A binder for this site on a cyclic nucleotide-binding domain-containing protein from Persicobacter has to satisfy several kinds of chemistry at once. Aromatic side chains need nonpolar cover, nearby acidic groups need polar partners or water, and loops expose backbone groups ready to hydrogen bond. All structures and binding effects described here are computed, not measured.

The target sequence is: MKSLFKKPYDPEDIVLFDFLQNCPLLSELTYQELSEIKPLLYEREFQMDEAVYFRNDPSQVLYIIKSGEVTMSIDIEGNFEELGRLGPFSAFGKNAILPNTTRTHNAVTTSKSAEIYAISGGSLQDLFEKNPEIENKMLRSLSIYYNDYMKRLFQAYKKSKAFFELKEVYQ

The starting minibinder, 65 residues long, is: MSRRVKLVIEEGKAYAVVFDENGDPDPDIVIYEVEQDEDGRYYIQVSPEHRFYFNPERGRLRRAR

Here is the predicted structure of the unmutated complex.
């Protein structure tokens, strides 16, 4: 009868779990499931113009922004083309959830400082083996994100002069 | 916790080794080949016009401004 009188979560844990539930990737997880995520989290601090990762690096860590701003970019012919700016509650490097992936874009800090939660892909794989329901929920959220992202890309291409490239990719 | 960047010399080539160090858990390590500029600063050439520098004493890889 170990769980008959379940101990309430500490106030700091509730704050963390509420924060994590605002991240779409983790929004379907319960407090109990987030309590299994918590020991895997570590925090990193980045400063203005500090790189988190570059495109084509191995994708080994999932990041979640606690505070600050990180800008996604891709290098095109010597220029950094900005893809978007992410703030608190945003996850980035999400393909680290999948095995054997690489970074699809650069991530560079563009606030004075950024505090970022990090989870290694290896730790996530170990957790998924122990609790497949967490994997199910996180992969569902990731699939929804990719579906929405693909829709936005198609809309952008419909407005673009680069129509030929979409046809080659899709087929 | 701070990311650490260490300089490693191997077979005449310089590398930046990037890892997260807090004693435990396992850091994820990324390794970049680096160069030095005229002032002796270490950098990674990310694109023809963009360099990211690191200071081995501070352990950060930062864009030049």
């Amino acid at each position: 009868m170990k769980s008959l009188f379940k101990k309430p979560y500490d106030p700091e844990d509730i704050v963390l779990f509420d924060f994590l539930q605002n991240c779409p990737l983790l929004s379907e997880l319960t407090y109990q499931e987030l309590s299994e995520i918590k020991p895997l989290l570590y925090e990193r601090e980045f400063q203005m113009d500090e790189a988190v990762y570059f495109r084509n690096d191995p994708s080994q860590v999932l990041y979640i922004i606690k505070s600050g701003e990180v800008t996604m970019s891709i290098d095109i012919e010597g220029n950094f083309e900005e893809l978007g700016r992410l703030g608190p509650f945003s996850a980035f490097g999400k393909n680290a959830i999948l095995p054997n992936t690489t970074r699809t874009h650069n991530a560079v800090t563009t606030s004075k400082s950024a505090e970022i939660y990090a989870i290694s892909g290896g730790s996530l794989q170990d957790l998924f083996e122990k609790n497949p329901e967490i994997e199910n929920k996180m992969l569902r959220s990731l699939s929804i994100y990719y579906n929405d992202y693909m829709k936005r890309l198609f809309q952008a291409y419909k407005k673009s002069k680069a129509f030929f490239e979409l046809k080659e990719v899709y087929q | 916790m701070s990311r650490r960047v260490k300089l490693v010399i191997e077979e005449g080539k310089a590398y930046a080794v990037v890892f997260d160090e807090n004693g435990d858990p396992d850091p994820d390590i990324v390794i970049y080949e680096v160069e030095q500029d005229e002032d002796g600063r270490y950098y990674i050439q990310v694109s023809p016009e963009h360099r990211f520098y690191f200071n081995p004493e501070r352990g950060r890889l930062r864009r030049a401004r």

In the starting model, binder Tyr32, Val46, Phe52 and Leu61 gather around target Phe54, while arginines near the binder's C terminus face target Glu45, Asp49 and Glu50. Each variant is made from the best design so far, the incumbent, and compared with it.

The first variant, F52Q/R65F, is predicted to be strongly deleterious. Binder Phe52 lies against target Ala51, Phe54, Phe80 and Val108, and binder Arg65 forms a salt bridge with target Asp49. The variant cannot be placed reliably on the target. A polar amide probably suits that nonpolar patch poorly, although losing the charge pair may also matter.

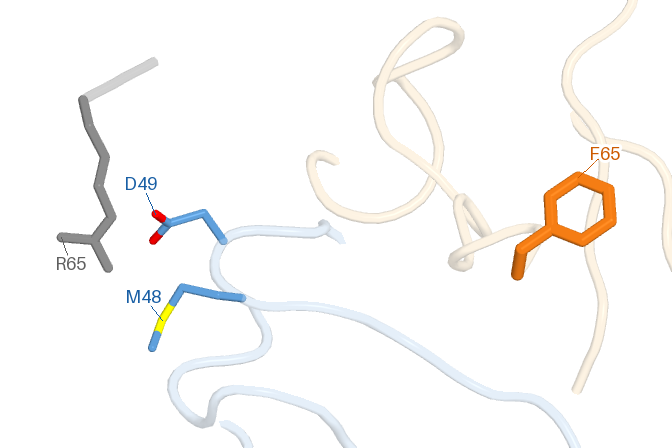
R65F is overlaid on the incumbent's pose near target Met48 and Asp49, with the old side chain gray, the new one orange and target residues blue. In every panel, a dashed line is a polar contact in that particular model; the text counts only contacts that most of the models share.

R62W/R63E brings a large predicted loss. Binder Arg62 hydrogen bonds to target Gln47, and binder Arg63 holds target Asp49 through both backbone and side chain. No dependable pose emerges after the swaps. Repulsion between the new glutamate and that aspartate is plausible, as is trouble accommodating a bulky tryptophan.

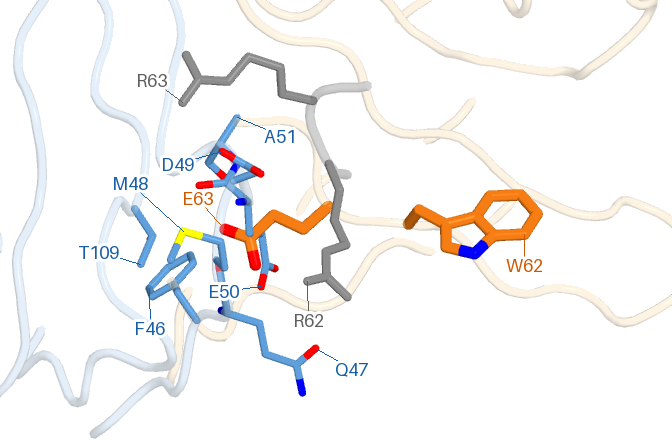
R62W/R63E is overlaid on the incumbent's pose beside target Phe46 through Ala51.

With R60T/L61H, predicted binding is sharply reduced. In the binder's last strand, Arg60 pairs with target Glu45 and Glu50, while its neighbor Leu61 touches target Phe54 and shares a backbone hydrogen bond with target Ala51. Threonine lacks arginine's charge and reach, and histidine is more polar than leucine. Either could explain why the variant finds no clear position.

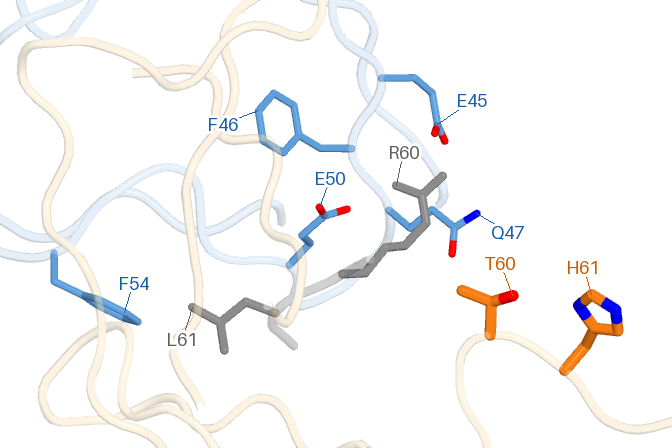
R60T/L61H is superimposed on the incumbent near target Glu45, Glu50 and Phe54.

S2R/F52V is far inferior by the score. Binder Ser2 only grazes target Glu45, whereas binder Phe52 sits in the middle of the nonpolar patch. Valine may be too small to stand in for the ring, but the variant's placement is uncertain and the added arginine cannot be excluded as a cause.

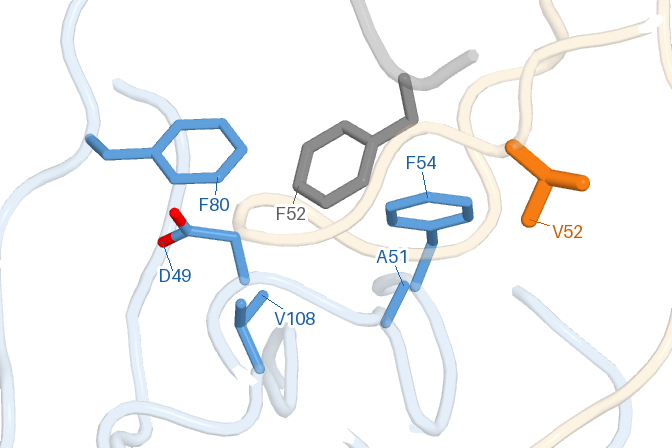
F52V is overlaid on the incumbent's pose among target Ala51, Phe54, Phe80 and Val108.

For Y32A/R60K, the predicted loss is large. Binder Tyr32 rests on target Phe54 and hydrogen bonds to target Asp57, and alanine has neither ring nor hydroxyl to offer. Lysine keeps the charge of binder Arg60 but not its broad hydrogen-bonding guanidinium group. The bound arrangement becomes unreliable, and either swap could be responsible.

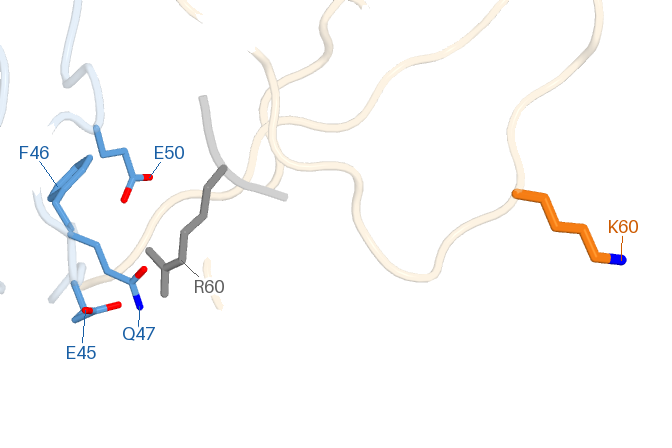
R60K is superimposed on the incumbent beside target Glu45, Phe46, Gln47 and Glu50.

H50V is predicted to be beneficial. Binder His50, in the fifth strand, contacts target Asn79 and Phe80 and hydrogen bonds to the backbone of target Gly78. Valine keeps the packing and gives up the bond, but binder Ser47 and Glu49 now bond to that glycine, and binder Ile44 reaches target Phe54. Binder Met1 and Arg3 lose some contacts. A compact, strand-favoring side chain may let the neighboring turn settle against the target. This variant becomes the incumbent.

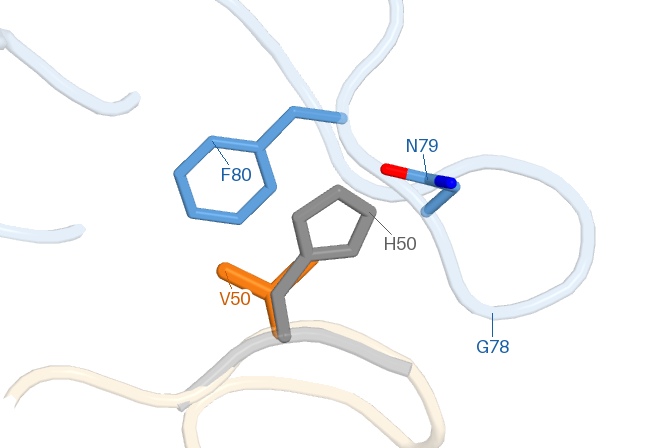
H50V is shown with target Gly78, Asn79 and Phe80.

E49I/R62K greatly reduces predicted binding. Binder Glu49 meets target Gly78 backbone to backbone, and binder Arg62 now hydrogen bonds to the backbone of target Met48. The variant has no trustworthy pose. Beta-branched isoleucine might distort the binder's turn, though the contacts do not establish the cause.

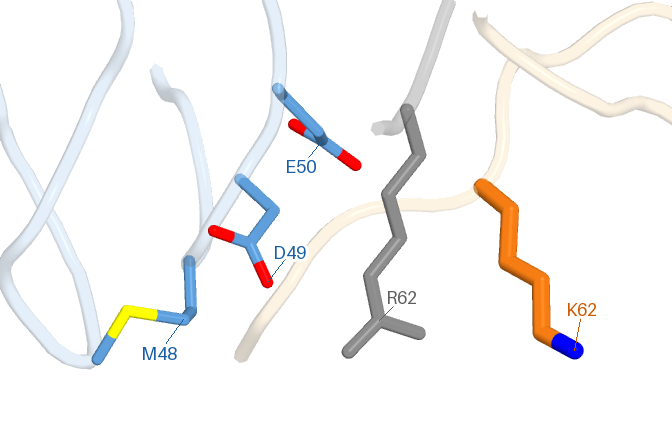
R62K is overlaid on the incumbent's pose near target Met48, Asp49 and Glu50.

Y32V/R58Y is predicted to be highly deleterious. In the incumbent, binder loop residue Arg58 forms salt bridges with target Glu45 and Glu50. Tyrosine removes that charge, while valine removes the ring and hydroxyl of binder Tyr32. Both losses could contribute to the lack of a well-defined complex.

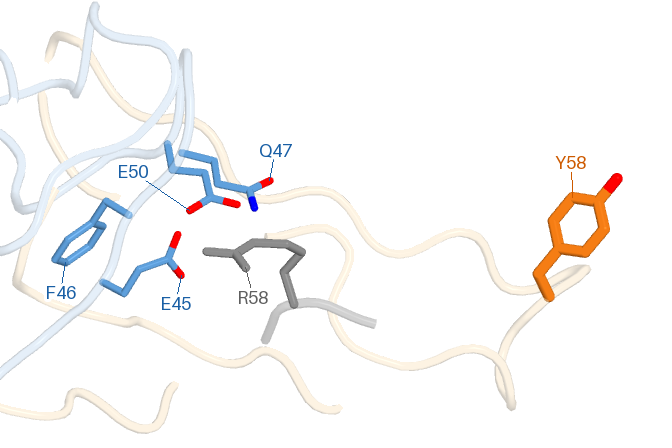
R58Y is superimposed on the incumbent beside target Glu45, Phe46, Gln47 and Glu50.

With R3E/R62S, predicted binding is improved. Binder Arg3 sits close to the like charge of target Arg44, and its glutamate replacement only brushes target Arg44, Val61 and Tyr63. Binder Ser62 keeps contact with target Glu50 without the bond to target Met48, and binder Val30 gains contact with target Pro58. Relief of repulsion is a reasonable explanation, although neither swap is tested alone. Both are carried forward.

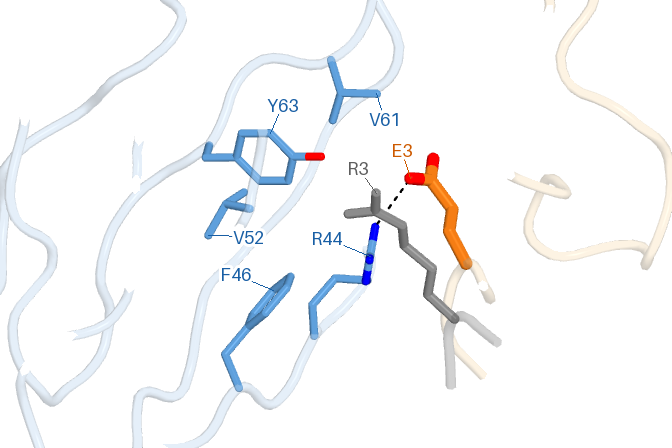
R3E is shown with target Arg44, Phe46, Val52, Val61 and Tyr63.

L61F is inferior by the score. Binder Phe61 preserves the backbone bond to target Ala51 and touches target Phe54, which the leucine no longer does in this incumbent. Elsewhere, however, binder Ser47 and Glu49 lose their hydrogen bonds to target Gly78. The larger ring seems to shift the binder, so that a local gain in packing comes at a greater cost farther away.

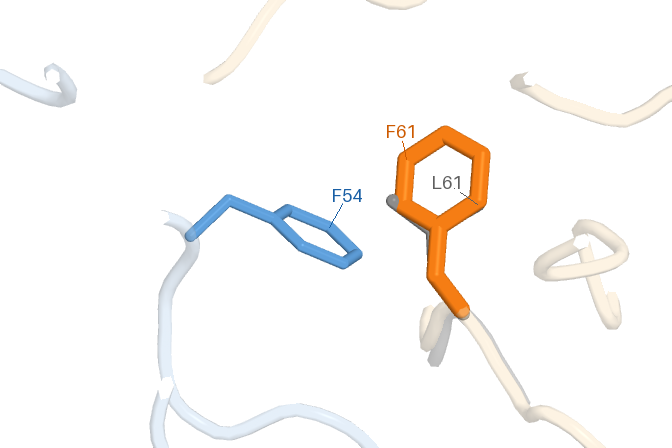
L61F is shown beside target Phe54.

M1Y/L61E produces a large predicted loss. Binder Met1 has no persistent target contact at this stage, while binder Leu61 supplies the backbone bond to target Ala51. The variant's position is unresolved. A carboxylate near target Phe54 and the acidic loop is the likelier problem, though the tyrosine may contribute.

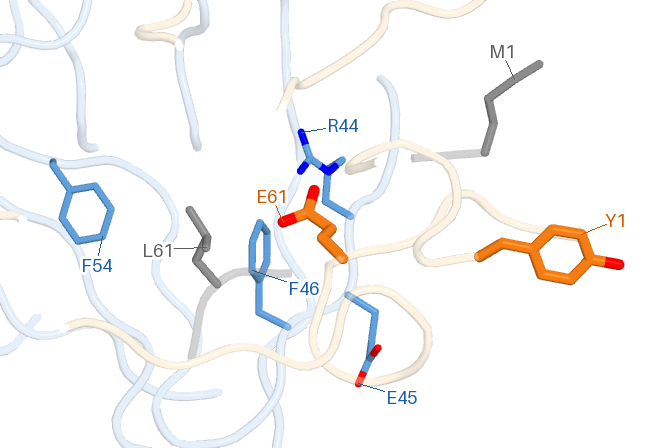
M1Y/L61E is overlaid on the incumbent's pose near target Arg44, Glu45, Phe46 and Phe54.

I44L/R63L is predicted to be neutral. Binder Leu44 covers target Phe54 as isoleucine does, and binder Leu63 keeps the packing and backbone bond with target Asp49. The starting salt bridge from binder Arg63 is already absent in the incumbent, which may be why its charge is dispensable. Neither swap is kept.

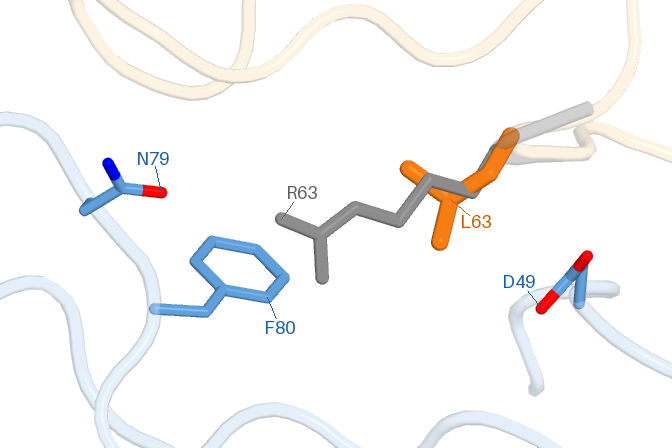
R63L is shown with target Asp49, Asn79 and Phe80.

Y32I/R58N is far inferior by the score. Isoleucine cannot reproduce the hydrogen bond from binder Tyr32 to target Asp57, and asparagine cannot replace the salt bridges from binder Arg58 to target Glu45 and Glu50. No convincing pose remains. Because these positions again change together, their separate importance stays unknown.

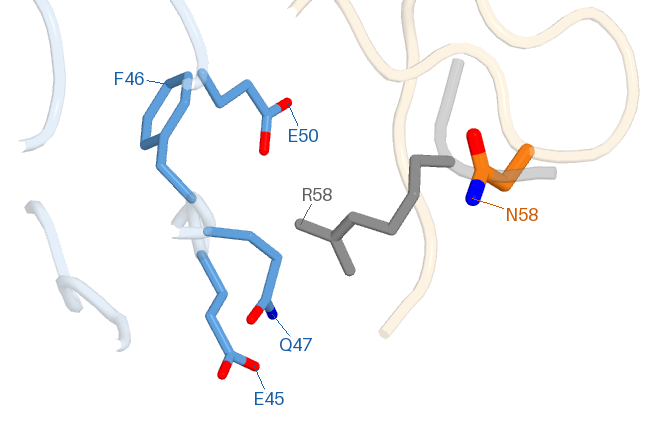
R58N is shown with target Glu45, Phe46, Gln47 and Glu50.

P48R/R63K leaves predicted binding essentially unchanged. Binder Pro48 rests against target Gly78, and arginine keeps that contact while adding hydrogen bonds to the backbone of target Glu77 and Gly78. Binder Lys63 holds target Asp49 as before. The new bonds may merely offset the loss of proline's rigidity, and the incumbent stays.

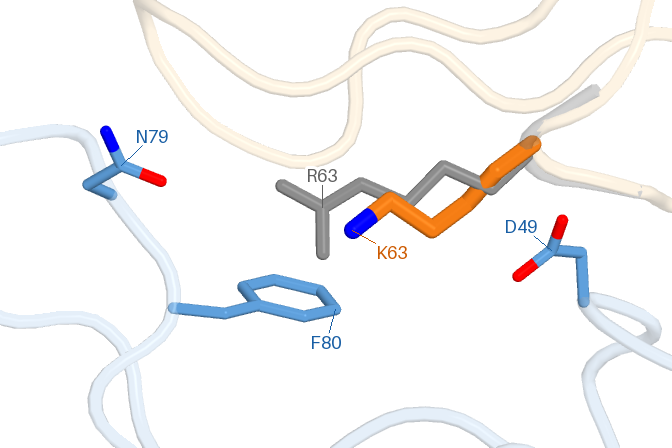
R63K is shown with target Asp49, Asn79 and Phe80.

I29G/E49R yields a predicted gain. Binder position 29 has no lasting target contact before or after, and binder Arg49 retains the backbone bond to target Gly78. Binder Asp28 gains contact with target Val61 and a hydrogen bond to target Ser120, while binder Arg58 loses its bond to the backbone of target Glu45. Glycine may free its loop to move closer, and arginine may suit the vicinity of target Glu77 better than glutamate does. Both swaps enter the incumbent.

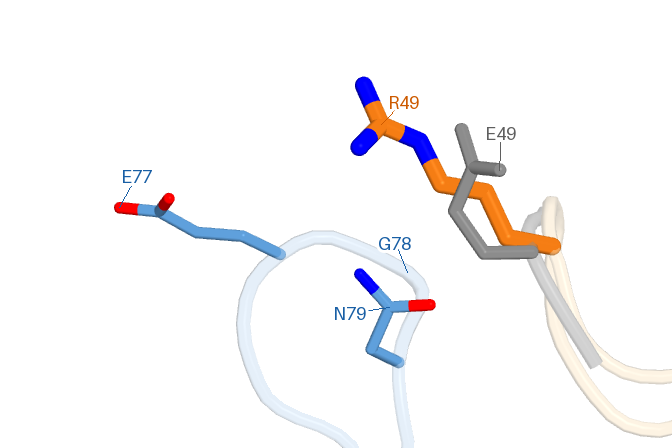
E49R is shown with target Glu77, Gly78 and Asn79.

R63L alone is predicted to be neutral. Leucine preserves the binder's packing and backbone hydrogen bond with target Asp49, supporting the idea that this position now works mainly through its main chain. The incumbent is retained.

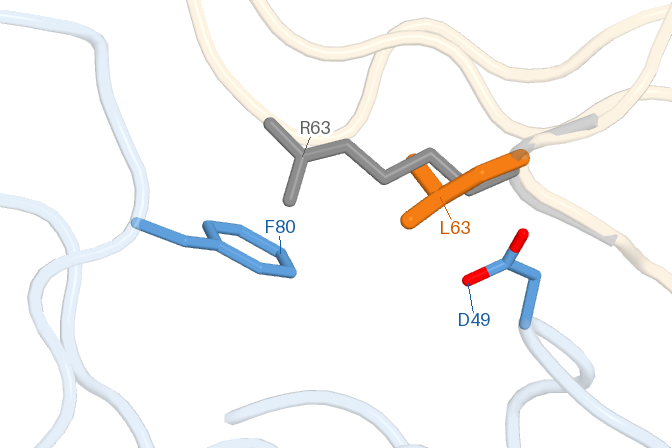
R63L is shown with target Asp49 and Phe80.

The best design overall carries R3E/I29G/E49R/H50V/R62S. It is far superior to the start by the score, and its interface is modelled with confidence. Its sequence is: MSERVKLVIEEGKAYAVVFDENGDPDPDGVIYEVEQDEDGRYYIQVSPRVRFYFNPERGRLSRAR

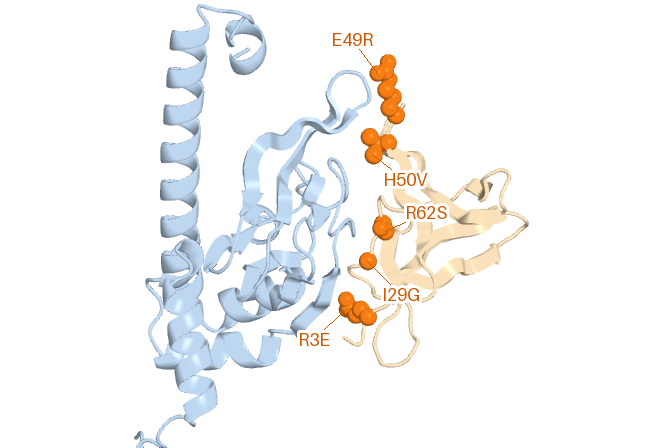
The whole final complex is shown with the target pale blue, the binder pale orange and the side chains that differ from the start as orange spheres.

The predictions favor a nonpolar center over target Phe54 and Phe80, supplied by binder Ile44, Val46, a compact Val50 and an aromatic Phe52. Binder Tyr32 suits its edge, with a ring for target Phe54 and a hydroxyl for target Asp57. Backbone hydrogen bonds flank this center, joining binder Arg49 to target Gly78, binder Leu61 to target Ala51 and binder Arg63 to target Asp49. Binder Ser47 also bonds to that glycine, and binder position 63 accepts leucine or lysine as well as arginine.

Around the rim, the models favor matched charges. Binder Arg58 and Arg60 face target Glu45 and Glu50, and binder Glu3 forms a salt bridge with target Arg44 in the final complex. A small serine is enough at binder position 62, and binder Asp28 offers a polar partner to target Ser120.

The clearest swap to avoid is phenylalanine at binder position 61, which costs the bonds to target Gly78. On the less direct evidence of paired swaps, the predictions also disfavor removing the binder's aromatic rings at 32 and 52, replacing its arginines at 58 and 60, or introducing a polar side chain at 61, isoleucine at 49 or an acid at 63.